Substitutions in an antibody Fv directed at an RNA-binding S4 domain-containing protein

The target was an RNA-binding S4 domain-containing protein from Alphaproteobacteria: MKPGKTRADVALVDRGLVESRAKAQALLMAGQVFSKEARITKAGQMIGDDQPLRCAASPIHGFPGVG

The starting Fv comprised a heavy chain (HC) and a light chain (LC), each numbered sequentially: VH: EVQLVESGGGLVQPGGSLRLSCAASGFTVGDYPMHWVRQAPGKGLEWVASIDLEVDDTSYADSVKGRFTISADTSKNTAYLQMNSLRAEDTAVYYCAREEEAFIGIIVYFIAYWGQGTLVTVSS VL: DIQMTQSPSSLSASVGDRVTITCRASQSIRDFFAWYQQKPGKAPKLLIYSASYLQSGVPSRFSGSRSGTDFTLTISSLQPEDFATYYCQQDYSLPFTFGQGTKVEIK

Predicted structure:
Amino acid sequence: MKPGKTRADVALVDRGLVESRAKAQALLMAGQVFSKEARITKAGQMIGDDQPLRCAASPIHGFPGVG
Amino acid sequence: EVQLVESGGGLVQPGGSLRLSCAASGFTVGDYPMHWVRQAPGKGLEWVASIDLEVDDTSYADSVKGRFTISADTSKNTAYLQMNSLRAEDTAVYYCAREEEAFIGIIVYFIAYWGQGTLVTVSS
Amino acid sequence: DIQMTQSPSSLSASVGDRVTITCRASQSIRDFFAWYQQKPGKAPKLLIYSASYLQSGVPSRFSGSRSGTDFTLTISSLQPEDFATYYCQQDYSLPFTFGQGTKVEIK
């Protein structure tokens, strides 16, 4: 089965990282979403099913968030 | 005012190559994701390839992967589809299309603009 | 890949009729769904984006709705210029996929 791609804002919601598309878009525009070391800022950017995503507290360096 | 004009279609033998062009006006090609969608004679629509220059991303349908290459040249405001190793089943009208965004409380995305298409016929 | 199944494949109707075309997605696609109209020899034209939002310049007799994975295009009062083939499309994930089309013929 070939992995697909979905929009970044949708991928965040579907993976349970964010509760709504509106919040996902806000986090993306604030620079708080990363794929490994790469910052993801475009809400409509296509994200592979196997491409990791994480939310971070610091948009500059991608450090893990602290609630 | 947004316009997309495809060109480069024609008759080609199996195994041959063609390059399709999509000349854009009314916007800058690198600012919006672009797509190629094809329609075989008397058939429905099939997505072929996408390019998002803003994030250096390209994607291809399985049926064309390894044979087709989508690209764009912002200095010419033109997107391209290089088609190699053409097969009879690649015979179709090829449309160039552009995404649009709208705000409806959130940002949403959709294919809004289409060119008139260029016919590619792959036949012995 | 996400399958989009349209119904019916074709229909004939009179001017003034209410016409309903349906499309079912093989999985959840949220509101990532569009309707297109295509007349013979022409490119597809966007009618509805995000399941229910009318594209600028499209007559208000066209409307779209969603119930789960079932999507509906309604033409409230069919006009002669509505003779066309209609396609649904999911834009939830790549590969984008289209329904097989519904041909609407005017009597």
């Amino acid at each position: 089965m070939k992995p697909g791609k979905t929009r970044a804002d949708v991928a965040l919601v579907d993976r349970g990282l964010v509760e709504s598309r509106a919040k996902a878009q806000a986090l993306l525009m604030a620079g708080q979403v990363f794929s490994k070391e790469a910052r993801i800022t475009k809400a409509g950017q296509m994200i592979g099913d196997d491409q990791p995503l994480r939310c971070a507290a610091s948009p500059i360096h991608g450090f893990p968030g602290v609630g | 005012e947004v316009q997309l004009v495809e060109s480069g279609g024609g008759l080609v033998q199996p195994g041959g190559s063609l390059r399709l062009s999509c000349a854009a006006s009314g916007f800058t090609v690198g600012d919006y994701p672009m797509h190629w969608v094809r329609q075989a004679p008397g058939k429905g629509l099939e997505w072929v390839a996408s390019i998002d220059l803003e994030v250096d991303d390209t994607s291809y349908a399985d049926s064309v992967k390894g044979r087709f290459t989508i690209s764009a040249d912002t200095s010419k405001n033109t997107a391209y589809l290089q088609m190699n190793s053409l097969r009879a089943e690649d015979t179709a009208v090829y449309y160039c299309a552009r995404e649009e965004e709208a705000f409806i409380g959130i940002i949403v995305y959709f294919i809004a603009y289409w060119g008139q298409g260029t016919l590619v016929t792959v036949s012995s | 890949d996400i399958q989009m199944t349209q119904s019916p494949s074709s229909l004939s109707a009179s001017v003034g009729d209410r016409v309903t075309i349906t499309c079912r997605a093989s999985q959840s696609i949220r509101d990532f769904f569009a309707w297109y109209q295509q007349k013979p020899g022409k490119a597809p034209k966007l009618l509805i984006y995000s399941a229910s939002y009318l594209q600028s310049g499209v007559p208000s007799r066209f409307s779209g709705s969603r119930s789960g994975t079932d999507f509906t295009l309604t033409i409230s009062s069919l006009q002669p210029e509505d003779f066309a083939t209609y396609y649904c499309q999911q834009d939830y994930s790549l590969p984008f996929t289209f329904g097989q089309g519904t041909k609407v013929e005017i009597k």

All structures and binding outcomes described here were predicted by computation, and none was measured.

Once HC P33Y was in the sequence, predicted affinity was higher. The proline in CDR-H1 had only grazed target K42, whereas the tyrosine lay against target Q45 and M46 and formed a hydrogen bond with the M46 backbone. HC S59 also settled against target K5. The longer side chain probably helped by reaching a surface that proline could not, with a polar tip to engage it. This mutant became the current lead.

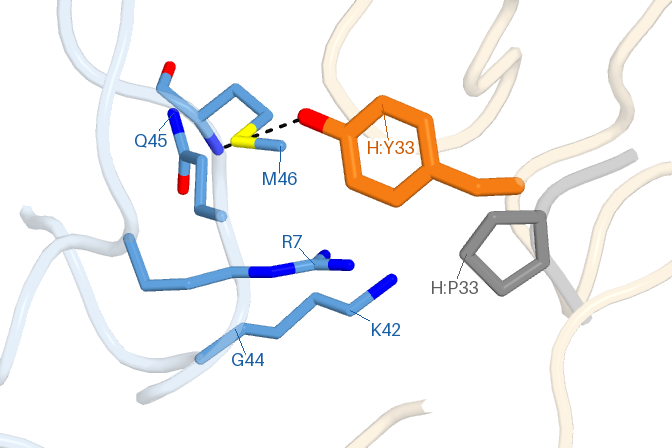
HC P33Y near target K42, Q45 and M46, with the old side chain in gray, the new one in orange and target residues in blue. Each close-up shows one of several predicted models, with close polar atoms joined by dashes; only those that persist from model to model count as bonds in the text.

HC Y109N was evaluated, and this mutant was predicted to bind far more weakly than the current lead. The CDR-H3 tyrosine had rested on target R7, A43 and G44 and hydrogen-bonded to the G44 backbone. With asparagine, no reliable binding arrangement emerged, which suggested that a short polar group could not stand in for the ring and its hydroxyl.

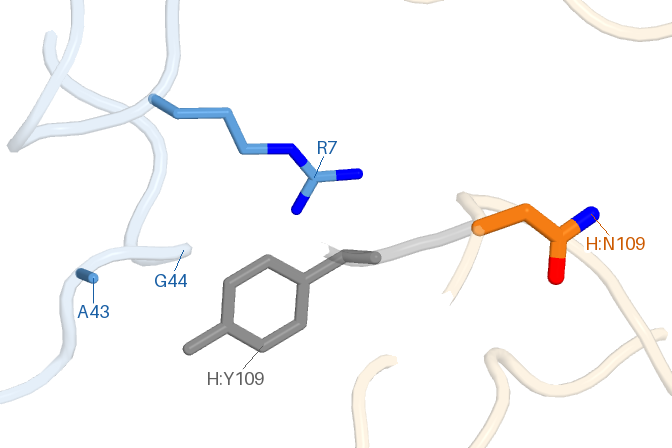
HC Y109N overlaid on the earlier design's pose, with target R7, A43 and G44.

HC Y109I amounted to a large downgrade in predicted binding. The Fv again could not be placed on the target with confidence. Isoleucine preserved hydrophobic character but offered neither a flat face for target R7 nor a side-chain donor for target G44, so hydrophobicity alone appeared insufficient.

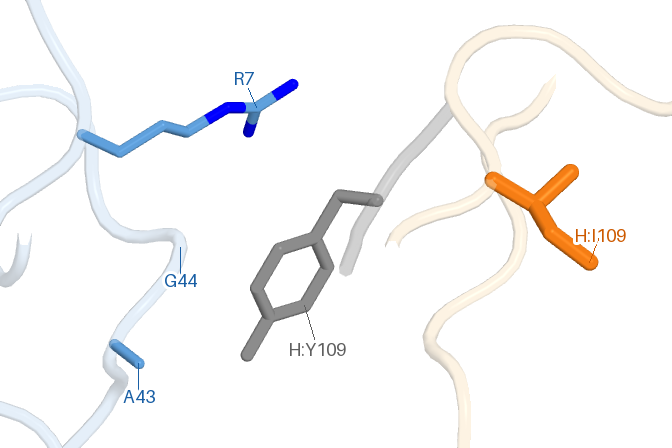
HC Y109I superimposed on the earlier design's pose, beside target R7, A43 and G44.

With HC D57H, the Fv was expected to be a much poorer binder than the current lead. The CDR-H2 aspartate had formed a salt bridge with target K5, and the histidine leaned on target M46 instead. Histidine is mostly uncharged at neutral pH, and its new packing apparently did not repay the loss of the charge pair.

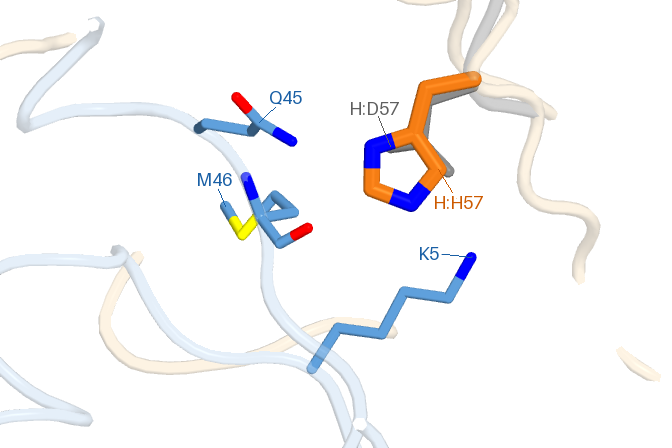
HC D57H with target K5, Q45 and M46.

After HC I106L was introduced, computed affinity fell sharply. The CDR-H3 isoleucine had fitted against R21, A22 and Q25 on a target helix, but leucine only brushed A22. Packing was also lost between HC S59 and target K5 and between LC Y92 and target T6. Because the two side chains are isomers, the result pointed to shape, with branching close to the backbone probably suiting this helical surface.

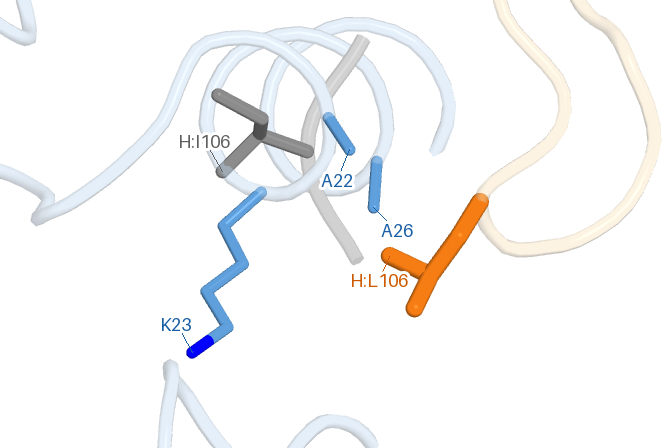
HC I106L near target A22, K23 and A26, with the old binder overlaid on the new pose.

On evaluation, HC T58W was predicted to bind about as strongly as the current lead. This CDR-H2 position hydrogen-bonded to target K5 through its backbone, and the bond persisted with tryptophan, which probably explained the tolerance of so large a side chain. Neighboring HC S59 lost its packing against that lysine at no evident cost. The substitution was not carried forward.

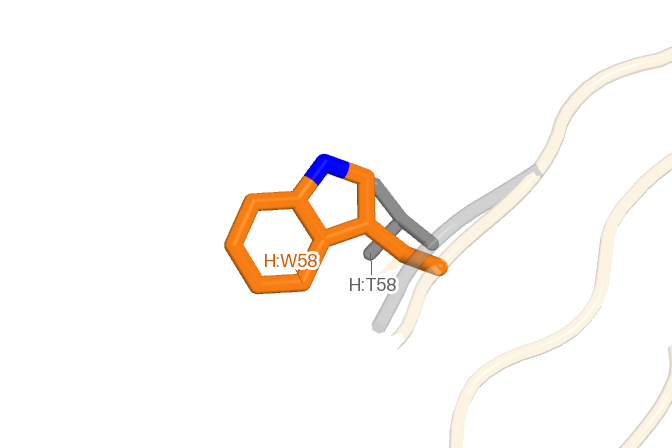
HC T58W, with no target residue close enough to be drawn.

LC Y92N could be regarded as neutral for modeled binding. The CDR-L3 tyrosine had packed against target T6 and V10 and hydrogen-bonded to target D14, while asparagine made only glancing contact with target K5 and T6. The contacts did not explain why this loss was tolerated. The current lead kept its tyrosine.

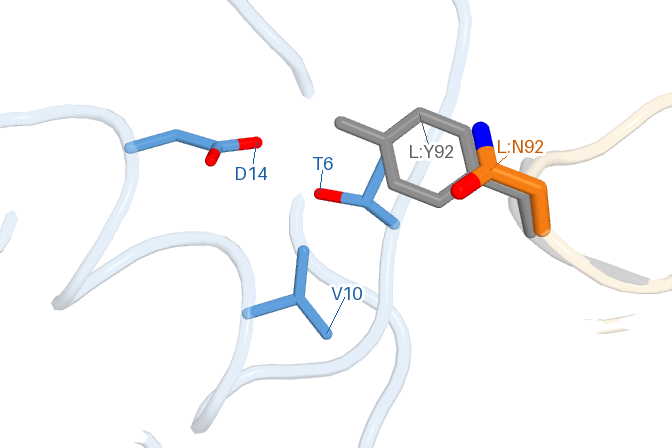
LC Y92N with target T6, V10 and D14.

HC Y33D gave a binder expected to be on par with the current lead. Aspartate gave up the tyrosine's packing against target Q45 and M46 and its hydrogen bond to the M46 backbone, but gained a salt bridge with target K42. One favorable interaction seemed to have been traded for another of similar worth. Tyrosine was retained.

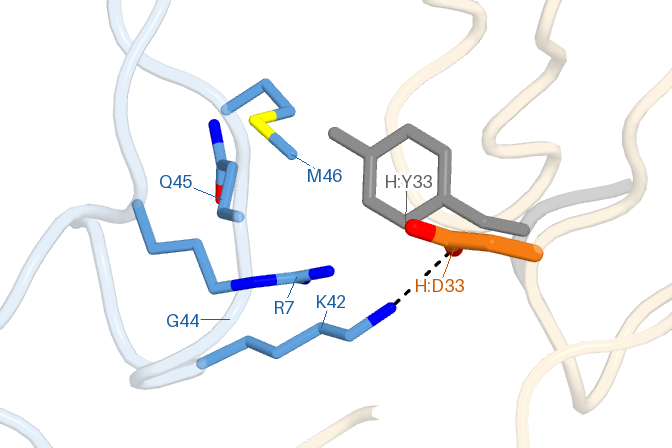
HC Y33D beside target K42, Q45 and M46.

With HC Y109F in place, predicted affinity was far lower, and no dependable model of the complex was obtained. Phenylalanine retained the ring that had covered target R7, A43 and G44 and lacked only the hydroxyl. Taken with the asparagine and isoleucine mutants, this implied that the site needed a hydrogen-bond donor held at tyrosine's reach, most likely for the target G44 backbone.

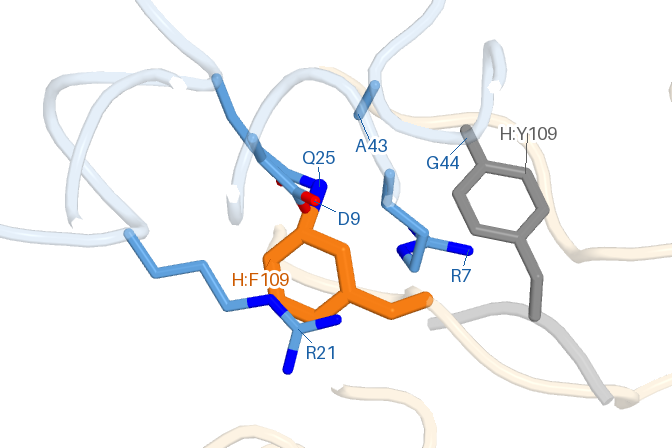
HC Y109F among target R7, D9, R21, Q25, A43 and G44.

HC Y33W was assessed, and its modeled binding was much weaker than that of the current lead. Tryptophan still touched target M46 but lost the hydrogen bond to its backbone and the packing against target Q45. The salt bridge from HC D52 to target K42 also disappeared, as did the hydrogen bond from HC Y109 to target G44. Since tyrosine and aspartate were both accommodated, the bulkier indole may have pushed neighboring contacts out of register.

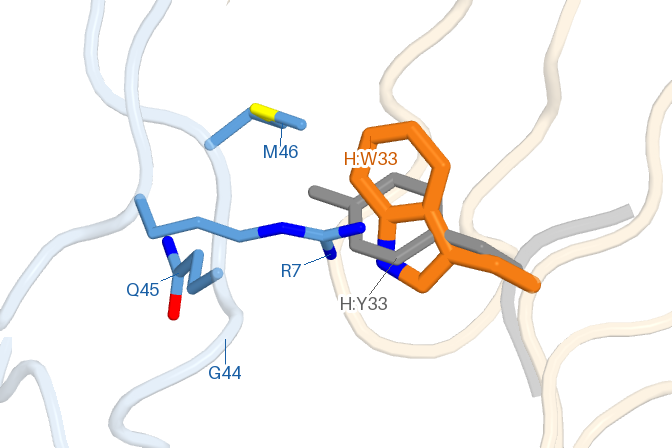
HC Y33W with target R7, G44, Q45 and M46.

HC E54Q represented a downgrade in predicted binding. The CDR-H2 glutamate had been salt-bridged to target K42, which glutamine scarcely contacted. As the two side chains are nearly equal in size, the missing negative charge was the likely cause.

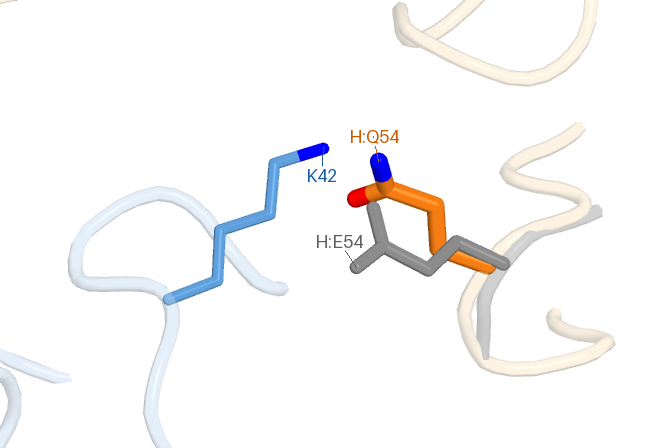
HC E54Q and target K42.

Carrying HC D52N, the Fv was predicted to roughly match the current lead. This CDR-H2 aspartate had also paired with target K42, and asparagine made no lasting contact with the target. The acidic residues around that lysine therefore seemed unequal in importance, with HC E54 perhaps sufficient by itself. The substitution was not adopted.

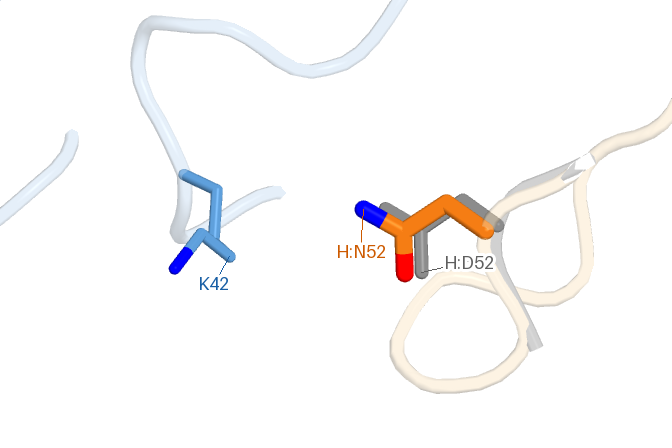
HC D52N and target K42.

Once HC E99I was present, computed affinity dropped steeply. The CDR-H3 glutamate had formed a salt bridge with target R7, the arginine on which HC Y109 rested, and the mutant had no well-defined bound position. A nonpolar side chain would probably leave that arginine in the interface without a counter-charge.

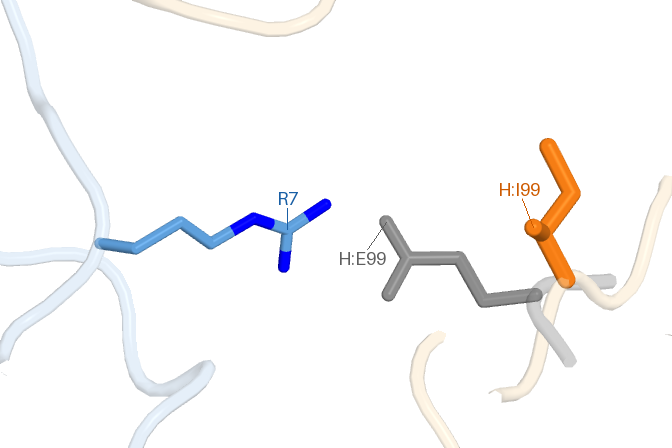
HC E99I placed on the earlier design's pose, with target R7.

When HC T58Y was evaluated, its predicted binding was about as strong as that of the current lead. The backbone hydrogen bond to target K5 survived with tyrosine, as it had with tryptophan, supporting the view that the side chain here contributed little. Threonine stayed in place.

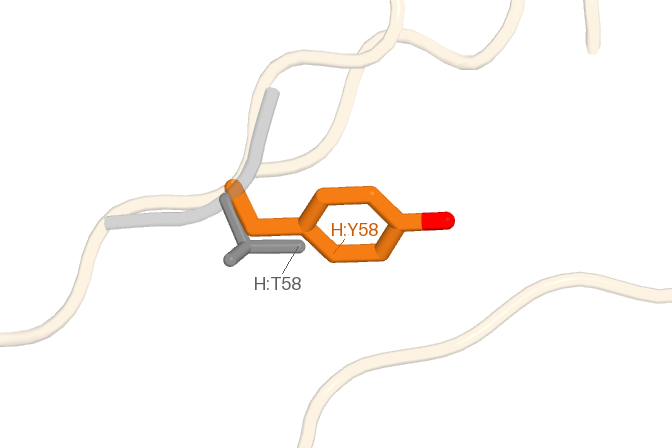
HC T58Y, with no target residue near enough to appear.

HC E99D was a severe downgrade in computed binding. Aspartate conserved the charge that had paired with target R7, yet the complex could not be modeled with confidence. Its side chain is shorter by one methylene group, so the salt bridge appeared to depend on reach as well as charge.

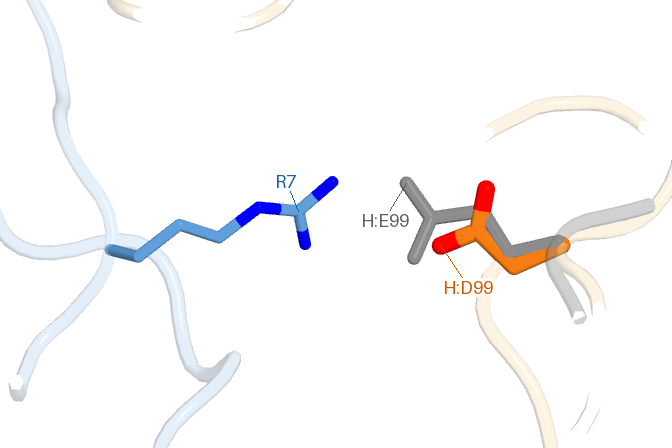
HC E99D overlaid on the earlier design's pose, with target R7.

With LC L94P, the Fv was expected to be a far poorer binder than the current lead. The CDR-L3 leucine had nestled against target K5 and M46 and shared a backbone-to-backbone hydrogen bond with K5, whereas the mutant yielded no trustworthy bound structure. Proline has no amide hydrogen and restricts the backbone, so it may have disrupted that bond as well as removing the leucine's packing. This mutant could not separate the two effects.

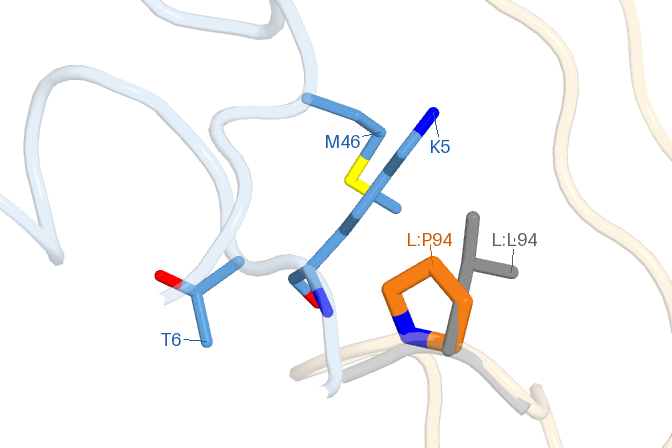
LC L94P superimposed on the earlier design's pose, beside target K5, T6 and M46.

After HC S59H entered the sequence, predicted affinity was much lower. The CDR-H2 serine had both hydrogen-bonded to and lain against target K5, and with histidine the placement of the Fv became uncertain. HC D57, HC T58 and LC L94 also converged on this lysine, so there may have been too little room for an imidazole ring.

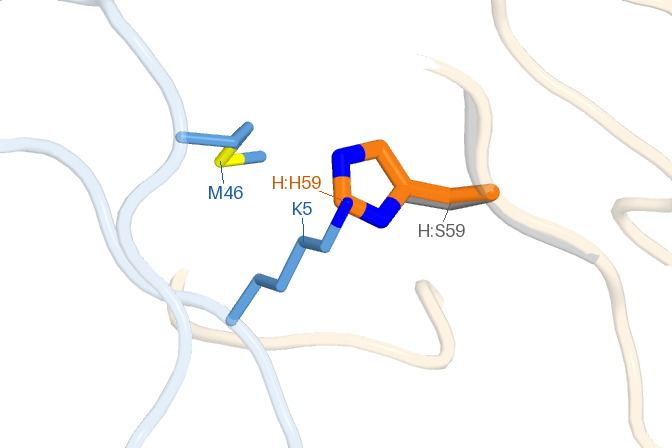
HC S59H placed on the earlier design's pose, with target K5 and M46.

LC F32L was evaluated, and this mutant was predicted to bind more strongly than the current lead. The CDR-L1 phenylalanine had rested against target V10 and R21, and leucine kept the same partners, so the contacts alone did not account for the gain. A smaller aliphatic side chain may have fitted this helical surface more comfortably than the flat ring. The substitution was carried forward.

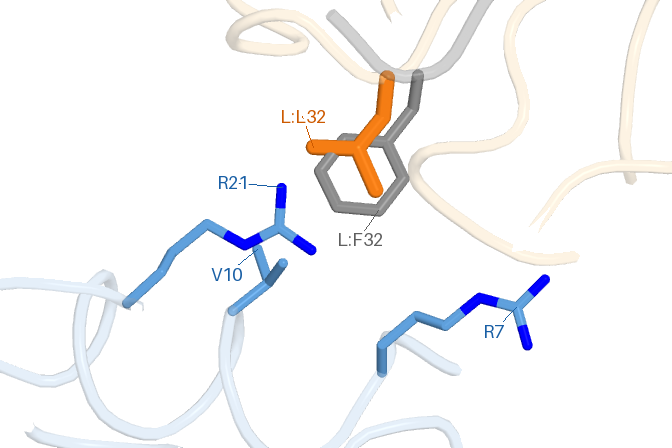
LC F32L with target R7, V10 and R21.

The best design overall was HC P33Y + LC F32L, which had a confidently modeled interface and was predicted to bind far better than the starting Fv. Its sequence was: VH: EVQLVESGGGLVQPGGSLRLSCAASGFTVGDYYMHWVRQAPGKGLEWVASIDLEVDDTSYADSVKGRFTISADTSKNTAYLQMNSLRAEDTAVYYCAREEEAFIGIIVYFIAYWGQGTLVTVSS VL: DIQMTQSPSSLSASVGDRVTITCRASQSIRDLFAWYQQKPGKAPKLLIYSASYLQSGVPSRFSGSRSGTDFTLTISSLQPEDFATYYCQQDYSLPFTFGQGTKVEIK

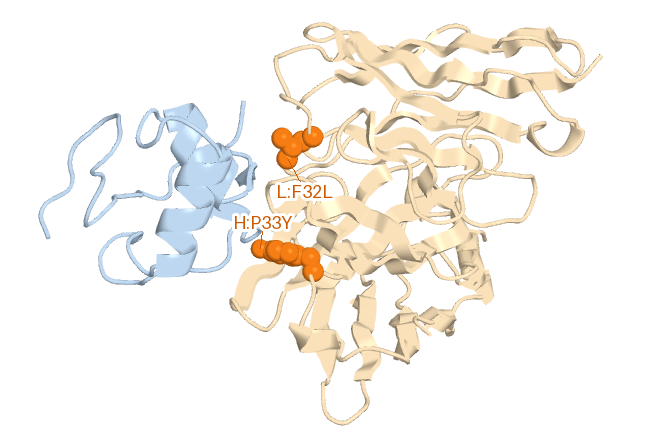
The whole final complex, with the target in pale blue, the binder in pale orange and the side chains of HC P33Y + LC F32L as orange spheres.

Taken together, the predictions favored a binder that met this target's basic residues with precisely placed acids: aspartate at HC 57 for target K5, glutamate at HC 99 for target R7 and glutamate at HC 54 for target K42. Around these charge pairs they favored tyrosine at HC 109, with its hydroxyl reaching the target G44 backbone, and a small serine at HC 59 and leucine at LC 94 beside target K5. The helical surface of the target was best served by aliphatic side chains, isoleucine at HC 106 and leucine at LC 32. At HC 33, either tyrosine engaging target Q45 and M46 or aspartate pairing with target K42 was suitable, while HC 52, HC 58 and LC 92 tolerated the substitutions tried.

The predictions argued against neutralizing the three key acids, shortening HC E99, placing tryptophan at HC 33 or histidine at HC 59, and introducing proline at LC 94. Chemical similarity was no guarantee, since removing the hydroxyl of HC Y109 or moving the branch of HC I106 was enough to weaken modeled binding greatly.